# Mutating an antibody Fv against an HTH crp-type domain-containing protein

Target, an HTH crp-type domain-containing protein from Chloroflexota: MSTTPGWTFITNHGLVLSYIFHNTKSTAREIANYVGVTERTTHKIISDLESAGYIERRKRGRRNIYRVDPTLPLRHHTKQDILVEEVLEALTTKTIDVVRAATEQQLA

Starting Fv, with its heavy (HC) and light (LC) chains each numbered sequentially: VH: QVQLVQSGAEVKKPGASVKVSCKAFGYTFTDYYIHWVRQAPGQGLEWVGWINPKDGDTNYAQKFQGRVTMTRDTSISTAYMELSRLRSDDTAVYYCARAKRLFIEDLIWGQGTMVTVSS VL: DIQMTQSPSSVSASVGDRVTIACRASESVYDALNWYQQRPGKAPQLLIYAADILQSGVPSRFSGSGSGTDFTLTINSLQPEDFATYYCQQDKYRSWTFGGGTKLEIK

Co-folded model of the target and the binder:
């Protein structure tokens, strides 16, 4: 079990949203393990995202299939000119770029 | 009975415009996006864009930006696609198709509308 | 726009054969990849969505696989009704891009 994190720059809702965008056929357990929260918390976050229209899900047997709407604005009233896709790109692109740049510096 | 019924074939001259209609039956029109896809004779499928009938929001493929306008009339459950400044390579069958916002499994196609552009 | 490249553009096969059709995206579409069958003069019909989920009513000899940029449609034990044109299509950001198509012909 990893240590409990103090805080993160990205909320658990943001991390769940990003994870399911990239892993649409995930179980609540897989999502919870990635984010570092309980399954109960994961279910609440998924419900929050679904209620707000950021995701939809379909039941297929014993699992869910998720889809994220990247064209919706961010939820906070001060950030409604920013789309979900901009956050998803930043979380994916910047993480990959940082790891690649660090690796290239070590090899050089 | 869920279906999409499109307007009849059109013959146009280069430089003209065409407006194809797509009338929805058997479901709540505003619950589904309407996509438009065309297919030139003997060629592949080409996405033109979509309209959300609920609020009229649209998204067009880059190739058609500036020449296509999609509208709808919710009172008669009908979507429209207008293509302007027609040229011979716009000759195609134009399909409408409904899909949910995020899932494709409820996809239904119209029968297609042949648009012929010839001098 | 995301470009979708299908290969081969055509294939000749016999009833009972196993056929594989490839689709490649210019950037990751994750699993937002769908497969269609089209008979001449008809609208396309959805076979597979979300890369590997079989549409209701589609025979189990059809299967899809892949994620990210590389995807495959497989038809096991071809039947006479399977000779048609097949398209892949991405819907990652709700804008669609189709592949160029693969014509499956009887030989």

Every structure and binding effect described here was predicted by computation rather than measured.

## The HC loop and its LC neighbours

In round 1, HC R101F + LC A50L + LC D52A was predicted to bind far worse than the starting design, the first parent sequence. HC Arg101 had formed salt bridges with the target's Glu56 and Asp69, while the LC Ala50 backbone and LC Asp52 had held target Lys25. The variant could not be placed reliably, so lost charge pairing was only a possible cause.

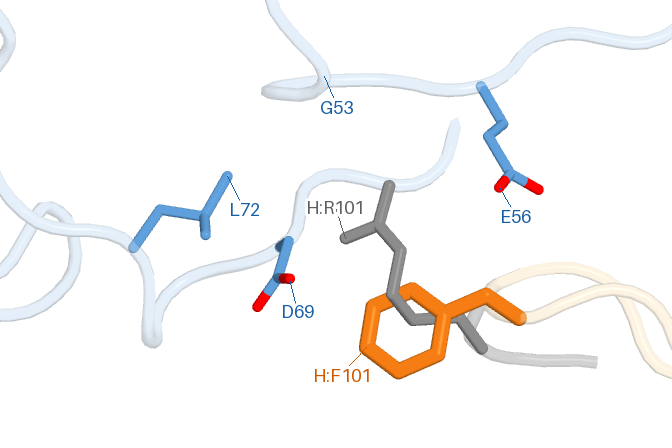
HC R101F beside target Gly53, Glu56 and Asp69, with the old side chain gray, the new one orange and target residues blue. In every panel, a dashed line is a polar contact in that particular model; the text follows the consensus of the predictions, so the two can differ.

Round 2 tried HC R101H + HC L102H + LC Y93W, and predicted binding was far weaker. HC Leu102 had nestled against target Ile55, Glu56, Arg67, Val68 and Asp69, where polar histidine may have fitted poorly. No dependable binding geometry emerged to separate the mutations' effects.

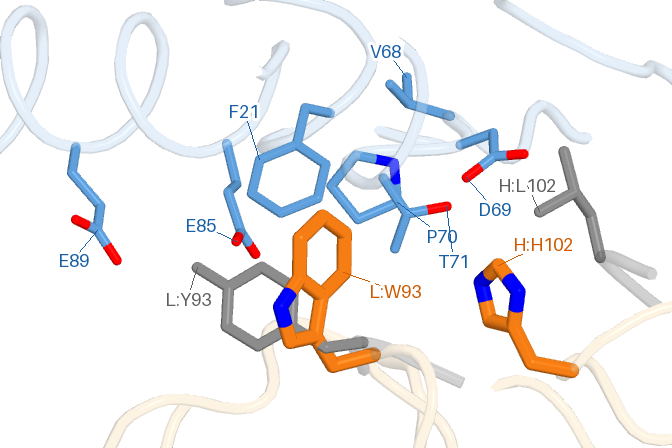
LC Y93W and HC L102H, laid onto the parent's pose, near target Phe21, Val68, Asp69 and Pro70.

HC F103Y + LC R94H, in round 3, was inferior by the score. HC Tyr103 kept the phenylalanine's contacts with target Arg58 and Arg67 but lost Glu56, Arg57 and Ile65. LC His94 offered target Asp69 a hydrogen bond in place of a salt bridge. Either thinner packing or the missing charge could have been responsible.

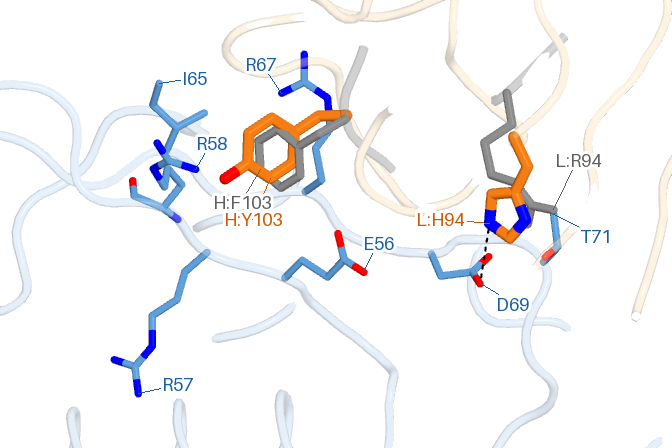
HC F103Y and LC R94H with target Arg58, Ile65, Arg67 and Asp69.

## Around target Lys25, Phe21 and Asp69

Round 4 introduced LC Y49I + LC I53P + LC R94N, which was predicted to diminish binding. LC Ile49 lacked the hydroxyl to hydrogen-bond with target Arg60, and the short, neutral LC Asn94 let go of target Asp69. LC Pro53 still lay against target Lys25 and Ile65, making the polar losses the likelier explanation.

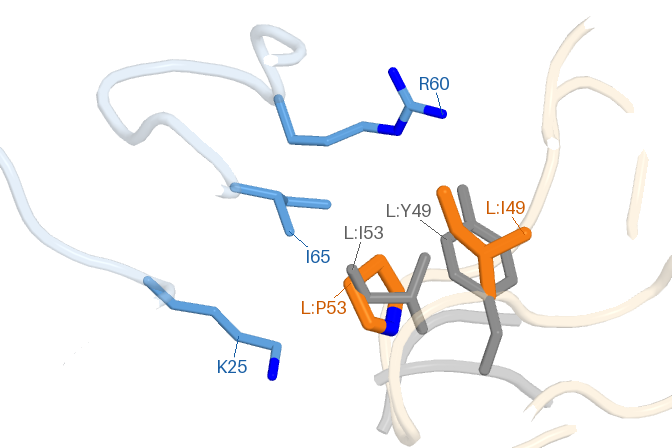
LC I53P and LC Y49I near target Lys25, Arg60 and Ile65.

With LC Y30L + LC I53D in round 5, predicted binding was about unchanged. LC Leu30 retained target Phe21 but gave up the tyrosine's contact with target His22. LC Asp53 exchanged nonpolar packing for a salt bridge to target Lys25. Gains and losses may have cancelled, and the parent sequence was kept.

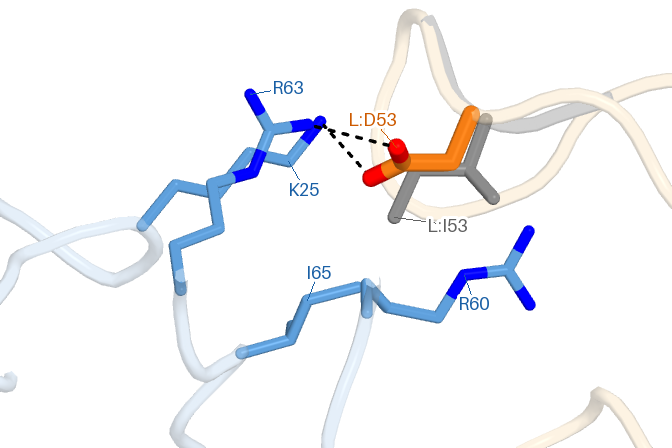
LC I53D with target Lys25, Arg60, Arg63 and Ile65.

The round 6 variant, HC R101S + LC Y30F + LC R94L, was predicted to bind worse. HC Ser101 managed only a hydrogen bond to target Glu56, and LC Leu94 merely grazed target Asp69 and Thr71. LC Phe30 preserved the ring contacts with target Phe21 and His22, so stripping Asp69 of its positive partners was the more plausible cost.

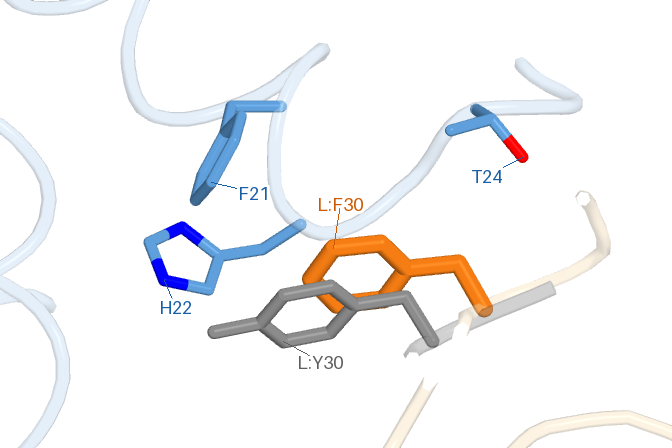
LC Y30F beside target Phe21, His22 and Thr24.

Round 7 combined HC R101L + LC D52I + LC Y93F and was level with the parent sequence by the score. HC Leu101 lost the arginine's salt bridges, LC Ile52 traded target Lys25 for Ile65, and LC Phe93 touched only target Phe21. The Fv shifted, however, and HC Leu102 and LC Asp31 gained backbone hydrogen bonds with target Arg67, perhaps in compensation. Although not adopted, this variant suggested that HC Arg101 was replaceable in some settings.

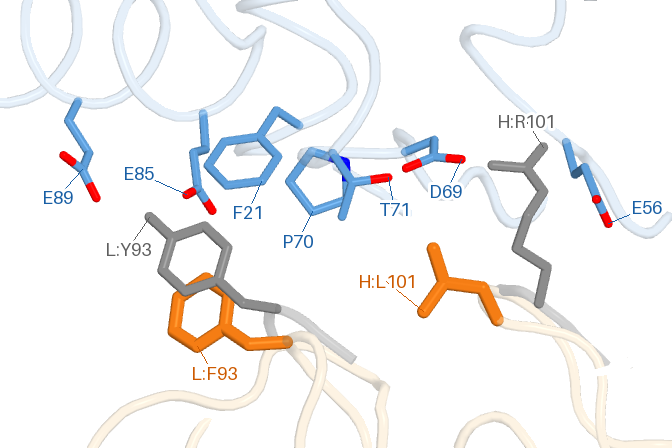
HC R101L and LC Y93F with target Phe21, Glu56, Asp69 and Thr71.

For HC R101S + LC I53V in round 8, predicted binding was weaker. HC Ser101 again reached only target Glu56, and LC Val53 met target Arg60 instead of Lys25 and Ile65. LC Arg94 also lost its packing against target Asp69 and its hydrogen bond to Thr71, suggesting a looser hold on that loop.

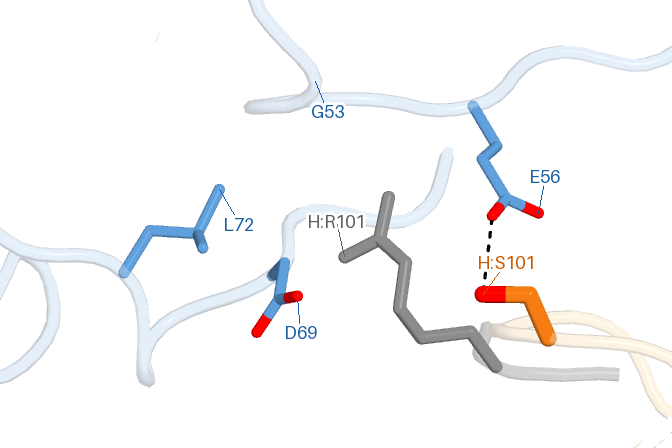
HC R101S near target Gly53, Glu56 and Asp69.

## The LC loops and target Glu85

In round 9, LC D52E + LC Y93F made little difference to predicted binding. LC Glu52 conserved the negative charge and the salt bridge to target Lys25. LC Phe93 rested on target Pro70 but left Phe21 and Glu85, at no evident net cost. The starting design remained the parent sequence.

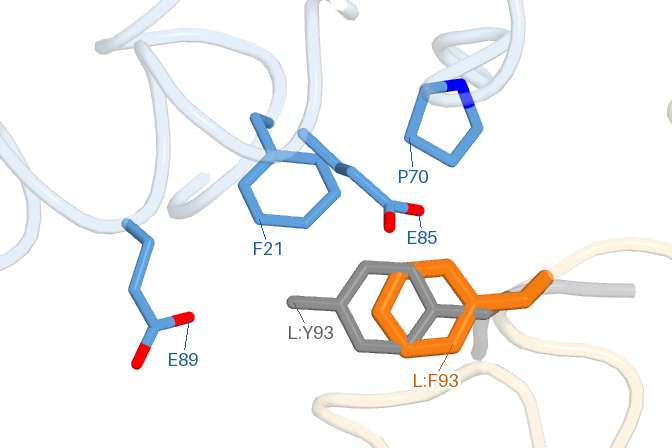
LC Y93F with target Phe21, Pro70, Glu85 and Glu89.

Round 10 tested LC I53V + LC Y93R, which was predicted to boost binding. Where tyrosine had simply leaned on target Glu85, LC Arg93 formed a salt bridge, and neighbouring LC Lys92 gained one too. LC Val53 kept the isoleucine's contacts with target Lys25 and Ile65. Charge complementarity was the likely benefit, although neither mutation was tested alone. Both entered the parent sequence.

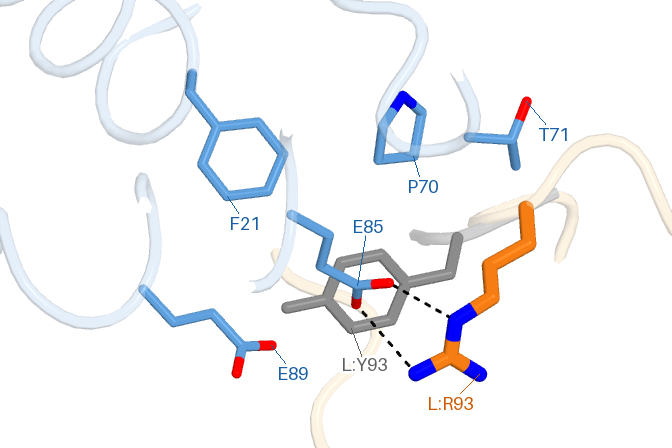
LC Y93R beside target Pro70, Thr71, Glu85 and Glu89.

## The target's strands and the Phe21 patch

HC F103K + LC A50Y + LC R93L, in round 11, was far inferior by the score. The mutations put lysine where HC Phe103 had lain against target Arg58 and Arg67, added bulk beside target Lys25, and removed a partner of target Glu85. Repulsion and crowding were reasonable suspects, but no trustworthy complex was obtained to check them.

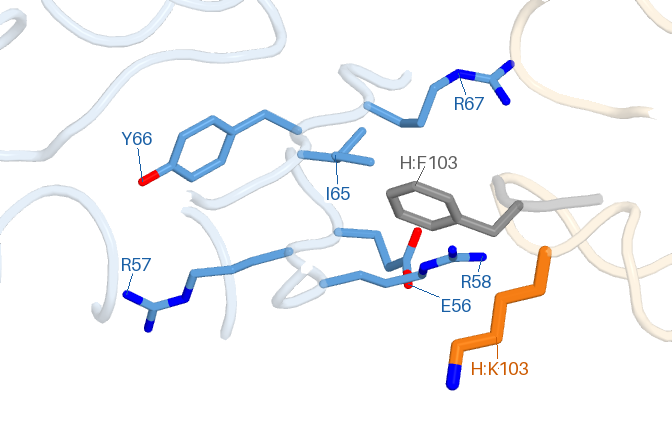
HC F103K among target Glu56, Arg57, Arg58 and Arg67.

Round 12 brought HC K100L + HC F103I + LC K92Y, and predicted binding was stronger. HC Leu100 settled against target Arg58, which the like-charged lysine had scarcely reached. HC Ile103 covered less of the target than phenylalanine, but it joined HC Arg101 and HC Leu102 in new backbone hydrogen bonds to target Glu56, whose salt bridge was lost. LC Tyr92 exchanged salt bridges with target Glu85 and Glu89 for packing against Phe21 and Pro70. Backbone pairing and nonpolar contact apparently outweighed the lost ion pairs, and all three mutations were carried forward.

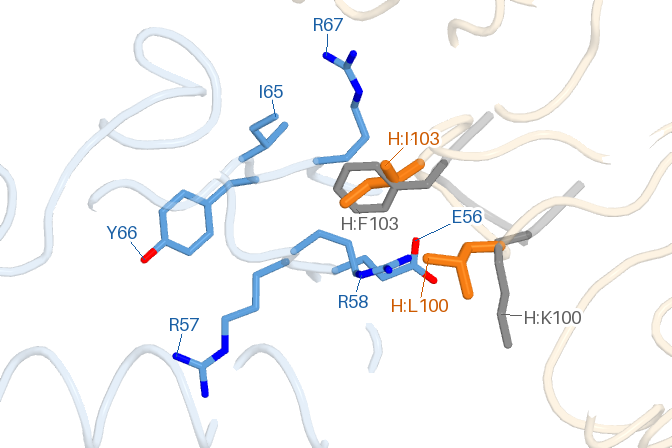
HC F103I and HC K100L with target Glu56, Arg57, Arg58 and Arg67.

In round 13, HC L102N + LC Y30F + LC L54Y was predicted to diminish binding greatly. HC Asn102 kept the backbone bond to target Glu56 but lost Ile55 and Asp69. LC Phe30 still touched target Phe21, and LC Tyr54 retained the backbone bond to target Arg60. Suspicion therefore fell on the loss of leucine's nonpolar surface.

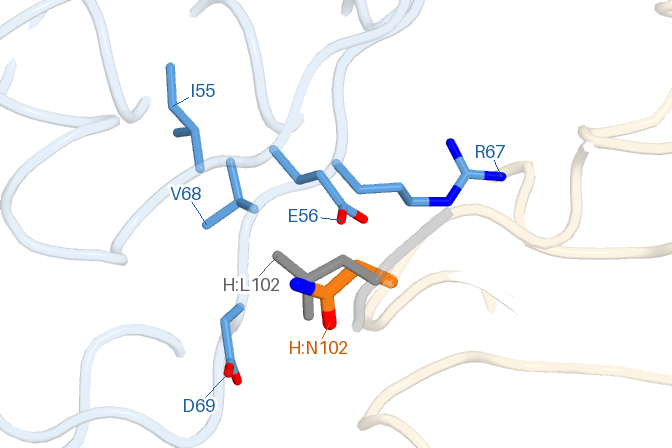
HC L102N near target Ile55, Glu56, Arg67 and Asp69.

The round 14 pair, HC I103L + LC Y92I, left predicted binding much the same and was not retained. HC Leu103 reproduced the isoleucine's contacts, suggesting that either aliphatic shape fitted. LC Ile92 lost target Phe21 and only brushed Pro70, a loss possibly offset by new hydrogen bonds from LC Tyr30 to target Glu85 and Glu89.

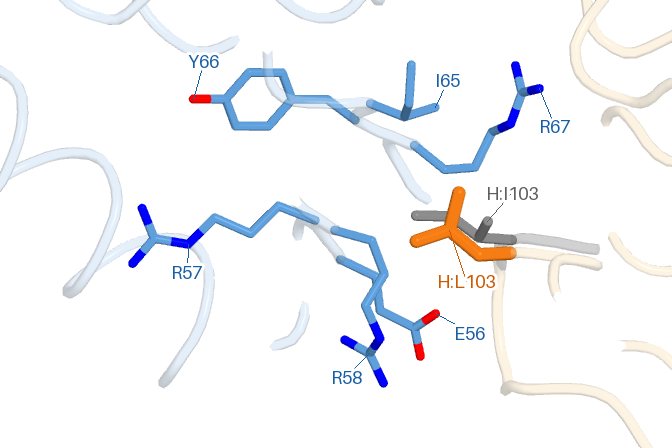
HC I103L beside target Glu56, Arg57, Arg58 and Arg67.

Round 15 tried HC L100S + HC L107I + LC A32R, which was predicted to bind about as well as the parent sequence. HC Ser100 replaced packing against target Arg58 with a hydrogen bond, while HC position 107 made no lasting contact. LC Arg32 reached target Phe21 but sat near target Arg67, where repulsion may have cancelled the gain. None was kept.

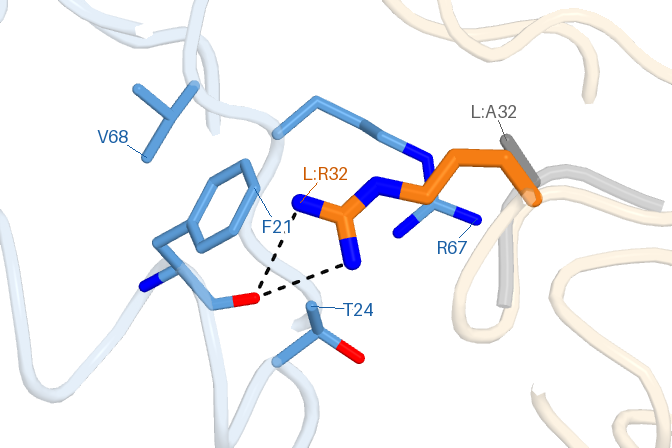
LC A32R with target Phe21, Thr24, Arg67 and Val68.

With HC L100K + HC L102N + LC V53Y in round 16, predicted binding was far weaker. HC Asn102 lost all the leucine's packing and kept only the backbone bond to target Glu56. HC Lys100 left target Arg58 for the Arg57 backbone, and LC Tyr53 added contact with target Arg60. As in round 13, the asparagine was the likeliest cause.

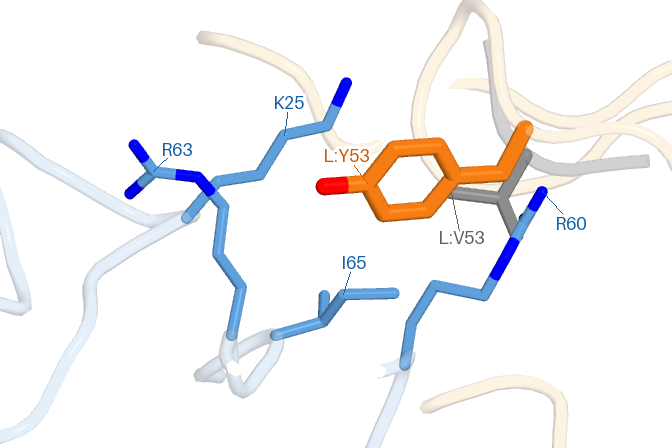
LC V53Y, with the parent laid onto the variant's pose, near target Lys25, Arg60 and Ile65.

## The interface as a whole

The best design came from round 12 and was predicted to bind far better than the start. It carried HC K100L + HC F103I + LC I53V + LC K92Y + LC Y93R.

Final sequence: VH: QVQLVQSGAEVKKPGASVKVSCKAFGYTFTDYYIHWVRQAPGQGLEWVGWINPKDGDTNYAQKFQGRVTMTRDTSISTAYMELSRLRSDDTAVYYCARALRLIIEDLIWGQGTMVTVSS VL: DIQMTQSPSSVSASVGDRVTIACRASESVYDALNWYQQRPGKAPQLLIYAADVLQSGVPSRFSGSGSGTDFTLTINSLQPEDFATYYCQQDYRRSWTFGGGTKLEIK

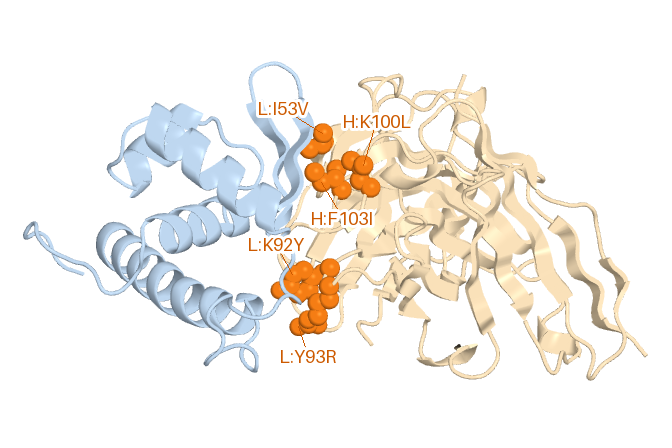
The final complex, with the target pale blue, the binder pale orange and side chains that differ from the start as orange spheres.

Because mutations always came in groups, preferences at single positions remained inferences. The predictions favored a largely nonpolar HC loop on the target's strands, with backbone hydrogen bonds to target Glu56. Its core was HC Leu102 and isoleucine or leucine at HC 103, with an uncharged residue at HC 100 beside target Arg58.

Around that core, they favored matched charges: HC Arg101 and LC Arg94 for target Asp69, LC Arg93 for target Glu85, and the never-mutated LC Asp31 for target Lys25 and Arg67. LC Tyr92 suited the target's Phe21 and Pro70, although isoleucine was tolerated. LC positions 30, 52 and 53 also allowed some variation.

The predictions argued against polar residues at HC 102, lysine at HC 103, bulky residues at LC 50 and replacement of LC Arg94. Each appeared only in variants predicted to bind worse.